# Side-chain swaps in a minibinder against a MutT/Nudix hydrolase

The site on this MutT/Nudix hydrolase posed a problem of mixed chemistry. Its strands carried aromatic and aliphatic side chains close to charged and polar ones, so a partner had to cover nonpolar surface without stranding polar groups away from water.

Target sequence: MNEQKFQLGVKALITNNKNEIMLLRVDTSHFKDKNKNLYYWDIPGGRIQEGHTVEDTLLREVEEEIGTREIKVERHFDSFVSNIKIPPHNDGLILFVFRCMLKKPNQKIILNEESTEYKWTPAKEAKKLLTHKYPKSFIDKLDSI

Starting 90-residue minibinder: MSLSKVLKAKAKLPKDGKDIRLNFDFSGVEDEEEKKEVLREVALAFLKLGRDNILLIVDVRYKDGSEEVYKIKLNKNTKPEEVKLEKISS

In silico complex, binder last:
């Protein structure tokens, strides 16, 4: 078969009043084929499963990853073919990114076991950190924040 | 907007271009304009690869078991406003 499968994912580009971006430090030590002491920075989100909507998936993943679903989804920000493939079948990944804000600026953030920390990050720094999954076109678009 | 899916891509080797086959589950989408927006956003995502000879074959499945098939041709010089959704089956 010469077919390349793709999965869809959604990501929440959560910004604050200073136009900083919430980044999560993803711990890779729990992966089956883990690389020792490797981690990467990411934004909240996940893959869309059969029968679920984009909005439902976005809110559910945010709640699981940062402990709250109290976000305002402001607008679609970007869509792209990710630079990674998904094991075990090497499916491609299409990501839809939405610009969001916390409904409550002081909302308590409670990370799940997948991330070790979060930080509010200026776009200039975020561009240097978000290289896994995110192609150059998306990285360049972060200048518009 | 409702999306749930496994996407398939079909590539014609080599030199002359690739067919990429996508499957969408639109069971939760009732609005034609929302469907077109999703399909356009998918096309725009592939356009950013900057490649010639991209042919997307998009299978759209609905809750009632019906299907539609769309064809989308992309080249590196295709402008976003020139992206056309050509329905070839319903």

All structures and binding outcomes were computed, and none was tested by experiment. Each variant was made from the best design so far, the incumbent, and compared with it. Swaps always refer to the binder, and target residues are identified as such.

## 1. L3A

Binder L3, in the N-terminal loop, rested against target V54 and F96. Predicted affinity fell with L3A, and the starting design remained the incumbent. No reliable pose emerged, but alanine probably left those hydrophobic residues less well covered.

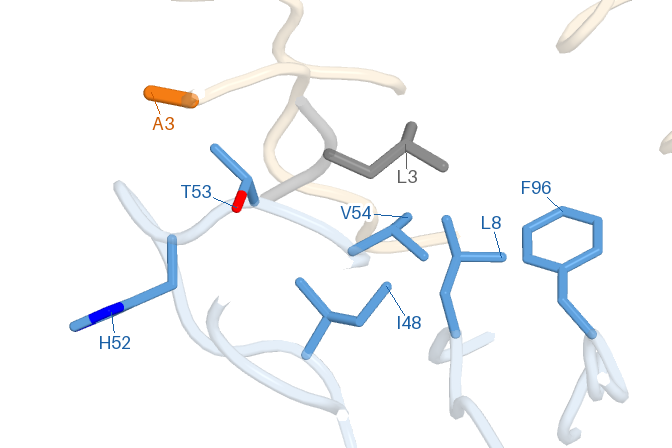
L3A overlaid on the earlier pose near target V54 and F96, with the old side chain gray, the new one orange and target residues blue. Only one of the repeated predictions is pictured each time, with dashes for its possible hydrogen bonds; the discussion ignores those that don't recur across predictions.

## 2. A9M+A11L+A45R

In the binder's first strand, A9 grazed target K5 and F6 and A11 had no steady contact, while A45 in the first helix lay against target S79 and F80. The triple swap was predicted to bind worse and was dropped. It could not be placed with confidence. Arginine may have crowded the helix contact, although any of the enlargements could have contributed.

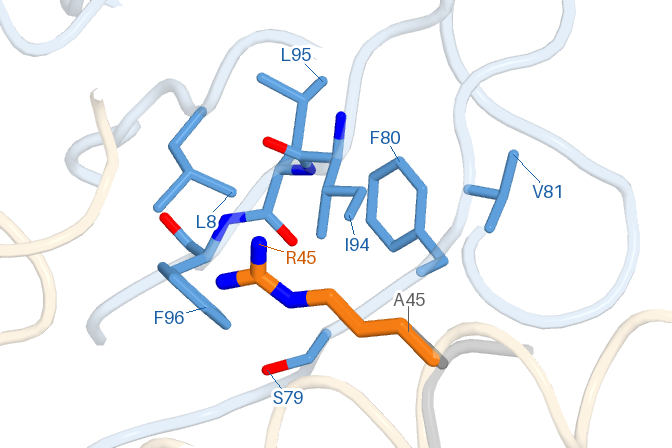
A45R overlaid on the earlier pose near target S79, F80 and V81.

## 3. K8H+E41F

Binder K8 had no steady partner, whereas E41 touched target H76 and hydrogen-bonded to target S79. Predicted affinity rose sharply, and K8H+E41F became the incumbent.

H8 met target K5, and F41 settled against target H76, F96 and F98. The pose shifted, adding a backbone hydrogen bond between binder K5 and target E50 while giving up some contacts, including that of binder L3 with target F96. Replacing a carboxylate with a phenyl ring in an aromatic patch was a plausible source of the gain, but neither swap was tested alone.

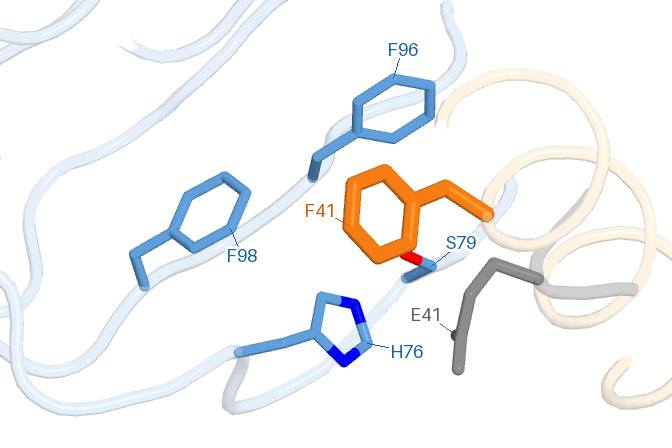
E41F among target H76, S79, F96 and F98.

## 4. F41L+F46L

Two helix phenylalanines became leucines: F41, which touched target H76, F96 and F98, and F46, which touched target F6 and I94. The pair was predicted to be tolerated, with no gain to displace the incumbent. L41 no longer reached target F98, nor L46 target I94, but binder V6 met target R47 and binder K48 hydrogen-bonded to the target S79 backbone. Leucine apparently preserved enough of the hydrophobic contact.

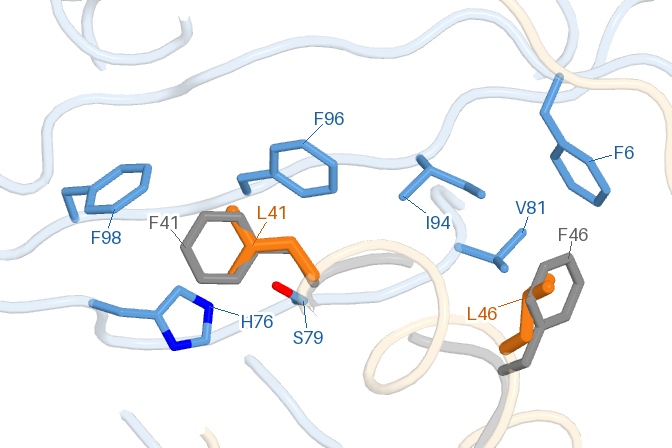
F41L and F46L with target F6, H76, I94, F96 and F98.

## 5. F41Y+A45E

These swaps added a hydroxyl to F41, in the target's aromatic patch, and a charge at A45, beside target S79 and F80. The variant was expected to be a much weaker binder and was discarded. It had no dependable pose. Burying either polar group could have been costly, and glutamate may also have lacked room.

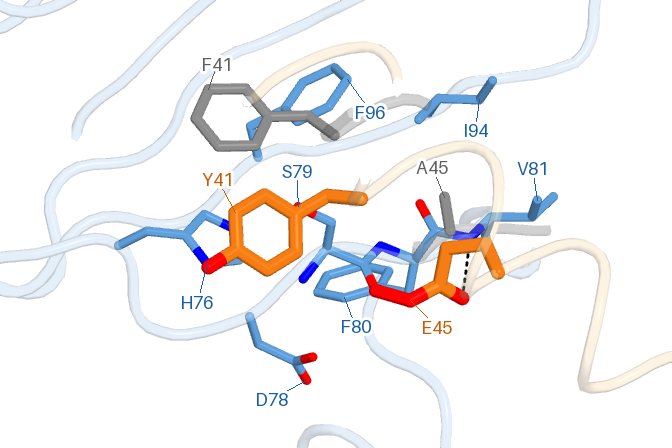
A45E and F41Y near target H76, D78, S79, F80 and F96.

## 6. G28R+L44V

Loop residue G28 shared a backbone hydrogen bond with target G51, and helix residue L44 only brushed target H76 and S79. Predicted affinity fell, so the incumbent stood. R28 formed a salt bridge with target E50 and V44 touched target S79, but the backbone bond disappeared, as did the contact of binder F24 with target L8. Lost glycine flexibility or valine's poor fit to helices may have outweighed the new charge pair.

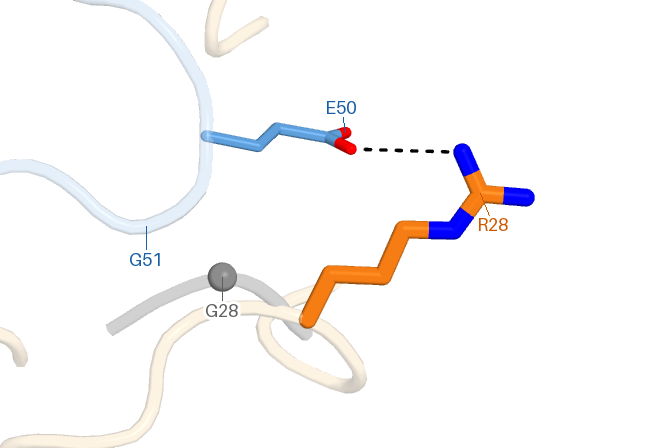
G28R beside target E50 and G51.

## 7. L7G+K12E

Loop residue L7 engaged target L8 and I48 through both packing and backbone hydrogen bonds, while strand residue K12 lay against target M1 and E3. The swaps were predicted to be damaging and were not kept. In a shifted pose, G7 lost those bonds and barely reached either partner, and E12 sat near target E3. Both lost anchoring and charge repulsion were plausible causes.

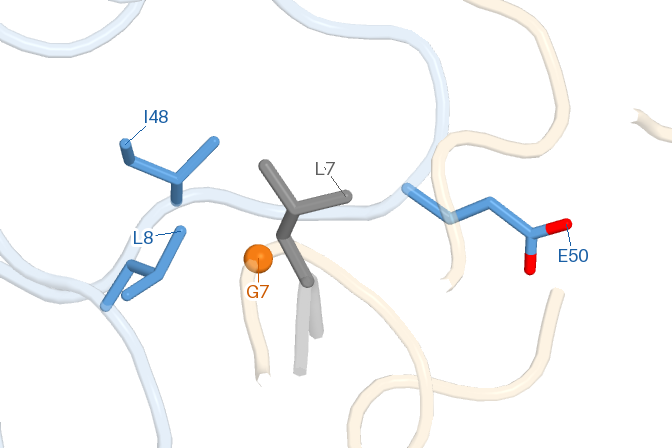
L7G near target L8, I48 and E50.

## 8. L44A

This swap shortened helix residue L44, which made only glancing contact with target H76 and S79. It was predicted to bind far worse, and leucine stayed. A44 still grazed target S79, so the contacts did not explain the size of the loss. Leucine may have supported the binder's own fold.

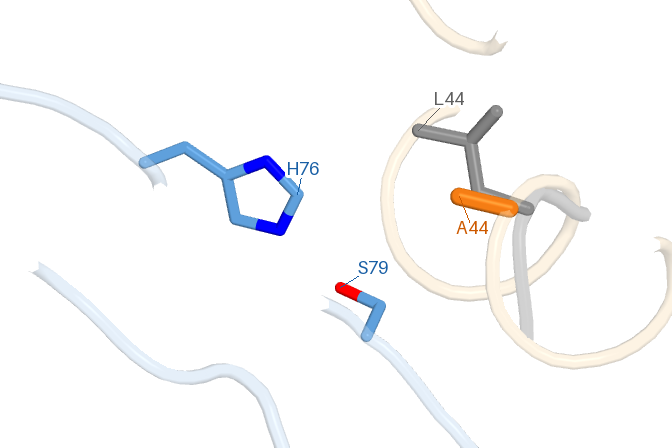
L44A beside target H76 and S79.

## 9. K5Y+F41W

Binder loop residue K5 lay against target E50 and shared a backbone hydrogen bond with it, while F41 occupied the aromatic patch. The pair was expected to hurt binding and was set aside. W41 kept the same aromatic partners and gained a backbone hydrogen bond to target S79, but Y5 moved to target G51, H52 and T53. The pose shifted, and binder positions 5 and 7 lost their backbone bonds, suggesting that one or both bulky rings displaced the loop.

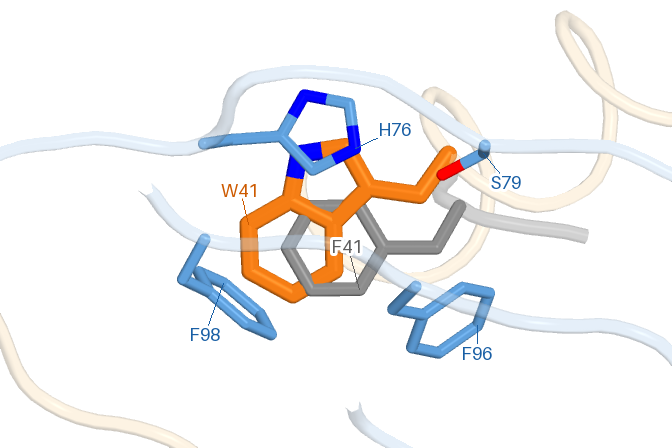
F41W among target H76, S79, F96 and F98.

## 10. E34R+F46L

In the helix, E34 touched target T53 and V54 and hydrogen-bonded to the latter's backbone, while F46 touched target F6 and I94. Predicted affinity was essentially unchanged, and the incumbent was retained. R34 formed a salt bridge with target E55 instead, L46 kept only target F6, and binder K48 bonded to the target S79 backbone. Gains and losses seemed to balance.

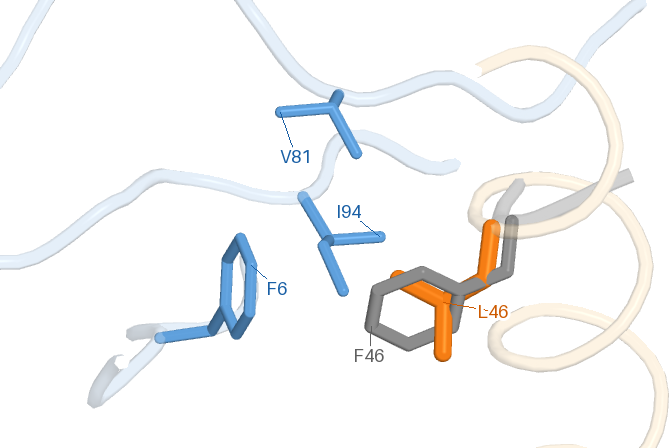
F46L near target F6, V81 and I94.

## 11. A9L

Strand residue A9 shared a backbone hydrogen bond with target F6. A9L was predicted to be advantageous and joined the incumbent. Leucine kept the bond and added side-chain packing against the same residue, probably burying more of its ring. Elsewhere, binder V6 reached target R47, and binder D25 no longer sat close to the like-charged target E50.

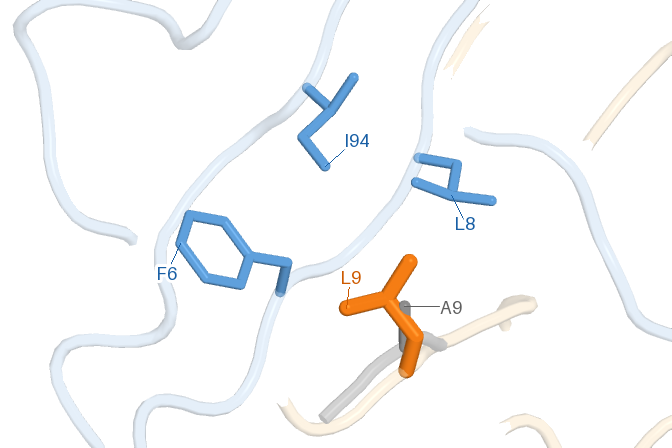
A9L with target F6, L8 and I94.

## 12. A11N+F41T

Strand residue A11 had a backbone hydrogen bond with target Q4 and touched target F6, while F41 contacted target H76, F96 and F98. Predicted affinity fell steeply, and neither swap was kept. No trustworthy pose was found. Both swaps brought polar groups to nonpolar contacts, a likely penalty that could not be assigned to either alone.

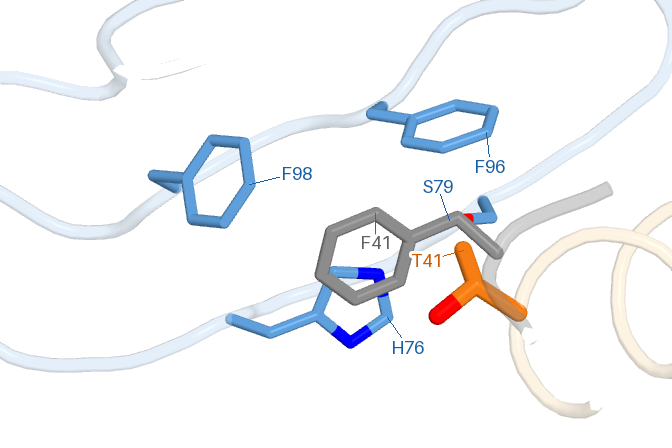
F41T with target H76, S79, F96 and F98.

## 13. P14S

P14, in the loop after the first strand, made no lasting target contact. Serine was predicted to be neutral and was not adopted. It too stayed off the target, which probably explained the indifference. Elsewhere, contacts were gained with target Q7 and E50, and packing was lost against target D78 and V81.

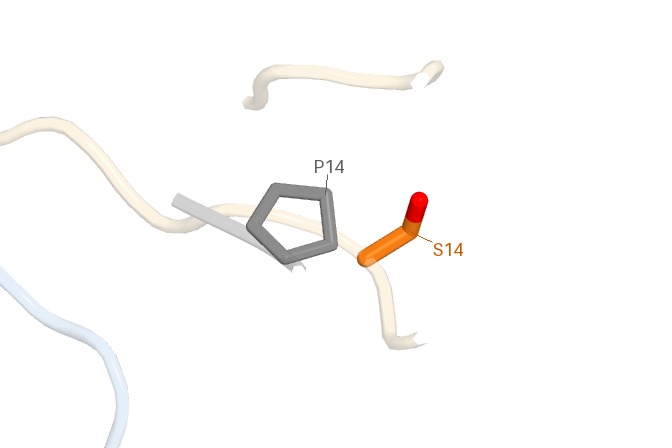
P14S with the old binder overlaid on the new pose and no target residue near enough to draw.

## 14. K48R+L49Q+P80L

Helix residue K48 formed a salt bridge with target D78, its neighbor L49 touched target V81, and loop residue P80 skimmed target H76. The combination was predicted to bind better and became the incumbent.

R48 kept the salt bridge and also reached target S137, touching it and hydrogen-bonding to its backbone. Q49 held on to target V81, L80 packed against target H76, and binder L44 closed on target S79. Arginine's ability to serve two partners and the added leucine packing may both have helped, but their shares were not separated.

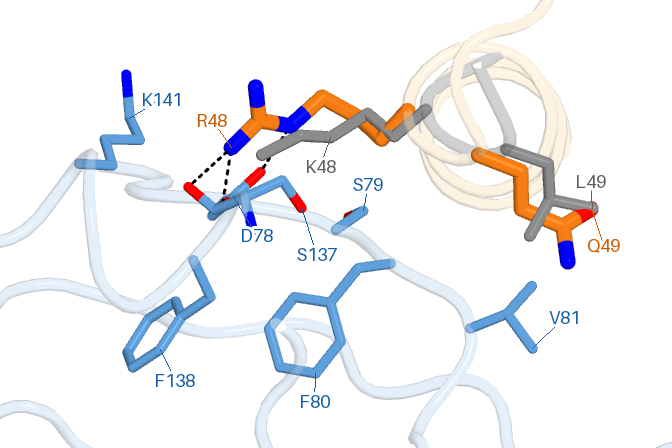
K48R and L49Q near target D78, V81 and S137.

## 15. S4G+K10Y+K12G

In the binder's N-terminal segment, S4 touched target Q49, K10 brushed target E3, Q4 and K5, and K12 rested on target M1. This variant was expected to be a far weaker binder and was dropped. Y10 packed against target K5, but both glycines lost firm contact, and binder L7 lost its backbone bond with target L8. The glycines may have made the segment too flexible to pair well.

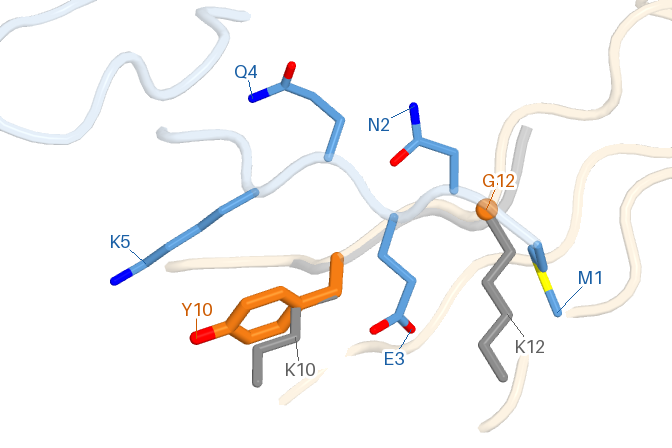
K10Y and K12G alongside target M1 through K5.

## 16. K79E

This swap reversed the charge of K79, a loop residue without a steady target partner. Predicted binding held level, leaving the incumbent in place. E79 likewise made no stable contact, consistent with a position outside the interface.

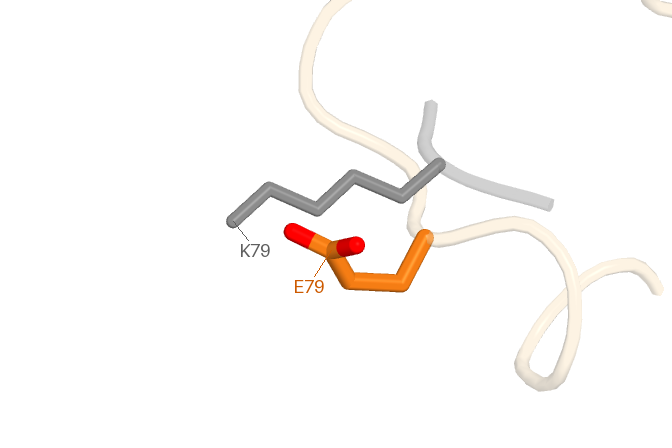
K79E, with no target residue close enough to be shown.

## 17. L7F

Binder L7 packed against target L8 and I48 and formed backbone hydrogen bonds with both. With phenylalanine there, predicted affinity fell, and leucine was retained. F7 still touched both residues but lost the hydrogen bonds. The larger, stiffer side chain probably held the backbones apart.

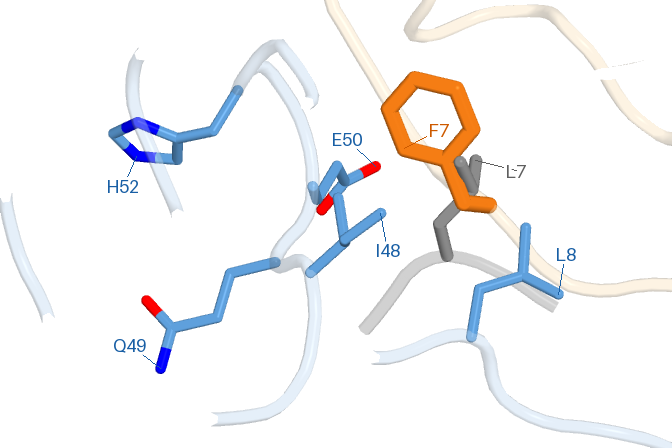
L7F near target L8, I48 and E50.

## 18. A11R+A45I+R48H

Binder A11 paired with target Q4 and touched target F6, A45 lay against target S79 and F80, and R48 linked target D78 and S137. Together the swaps were predicted to be severely damaging, and they were rejected. The complex could not be modelled reliably. Crowding at either alanine site or loss of arginine's reach and charge could have been responsible.

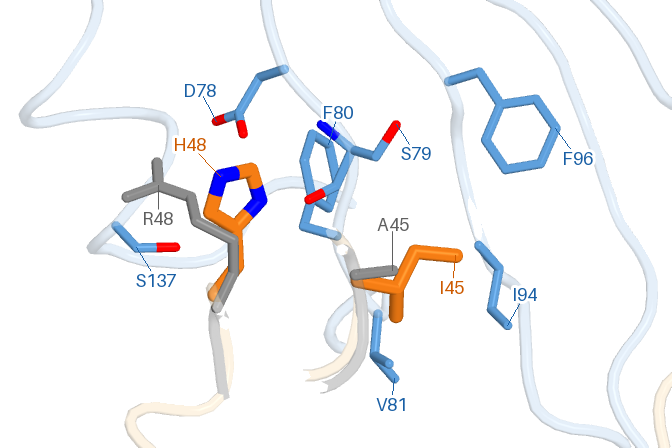
A45I and R48H overlaid on the earlier pose near target D78, S79, F80 and S137.

## The best design and what the predictions favored

Variant 14 was the best overall. It carried K8H+A9L+E41F+K48R+L49Q+P80L, had a confidently modelled interface and was predicted to bind far better than the start.

Final sequence: MSLSKVLHLKAKLPKDGKDIRLNFDFSGVEDEEEKKEVLRFVALAFLRQGRDNILLIVDVRYKDGSEEVYKIKLNKNTKLEEVKLEKISS

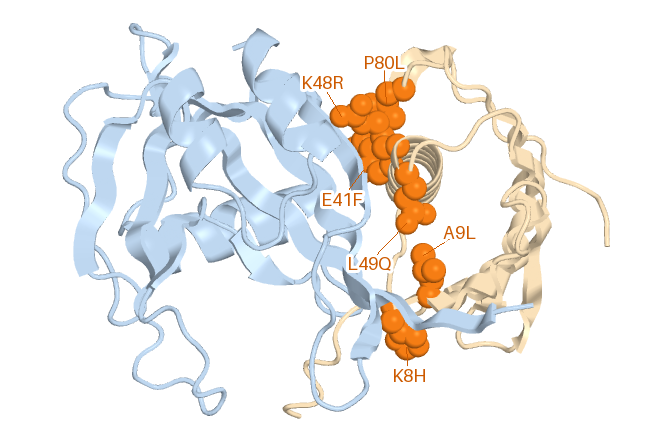
The whole final complex, with the target pale blue, the binder pale orange and side chains that differ from the start as orange spheres.

The predictions favored an extended binder segment paired backbone to backbone with the target. Binder K5, L7, L9, A11 and L13 supplied hydrogen bonds to target N2, Q4, F6, L8, I48 and E50. Single swaps favored leucine over phenylalanine at position 7, and leucine over alanine at position 9, beside target F6.

They also favored a largely hydrophobic helix face. Binder position 41 suited phenylalanine against target H76, F96 and F98, and leucine was tolerated both there and at position 46. Position 44 strongly preferred leucine to alanine despite its modest contact. Evidence from combined swaps, and therefore less certain, supported alanine at 11 and 45, arginine at 48 to span target D78 and S137, and leucine at 80 against target H76.

The changes to avoid, mostly inferred from such combinations, were glycines in the pairing segment, bulk that disturbed its backbone bonds, larger residues at 11 and 45, and polar side chains at 41.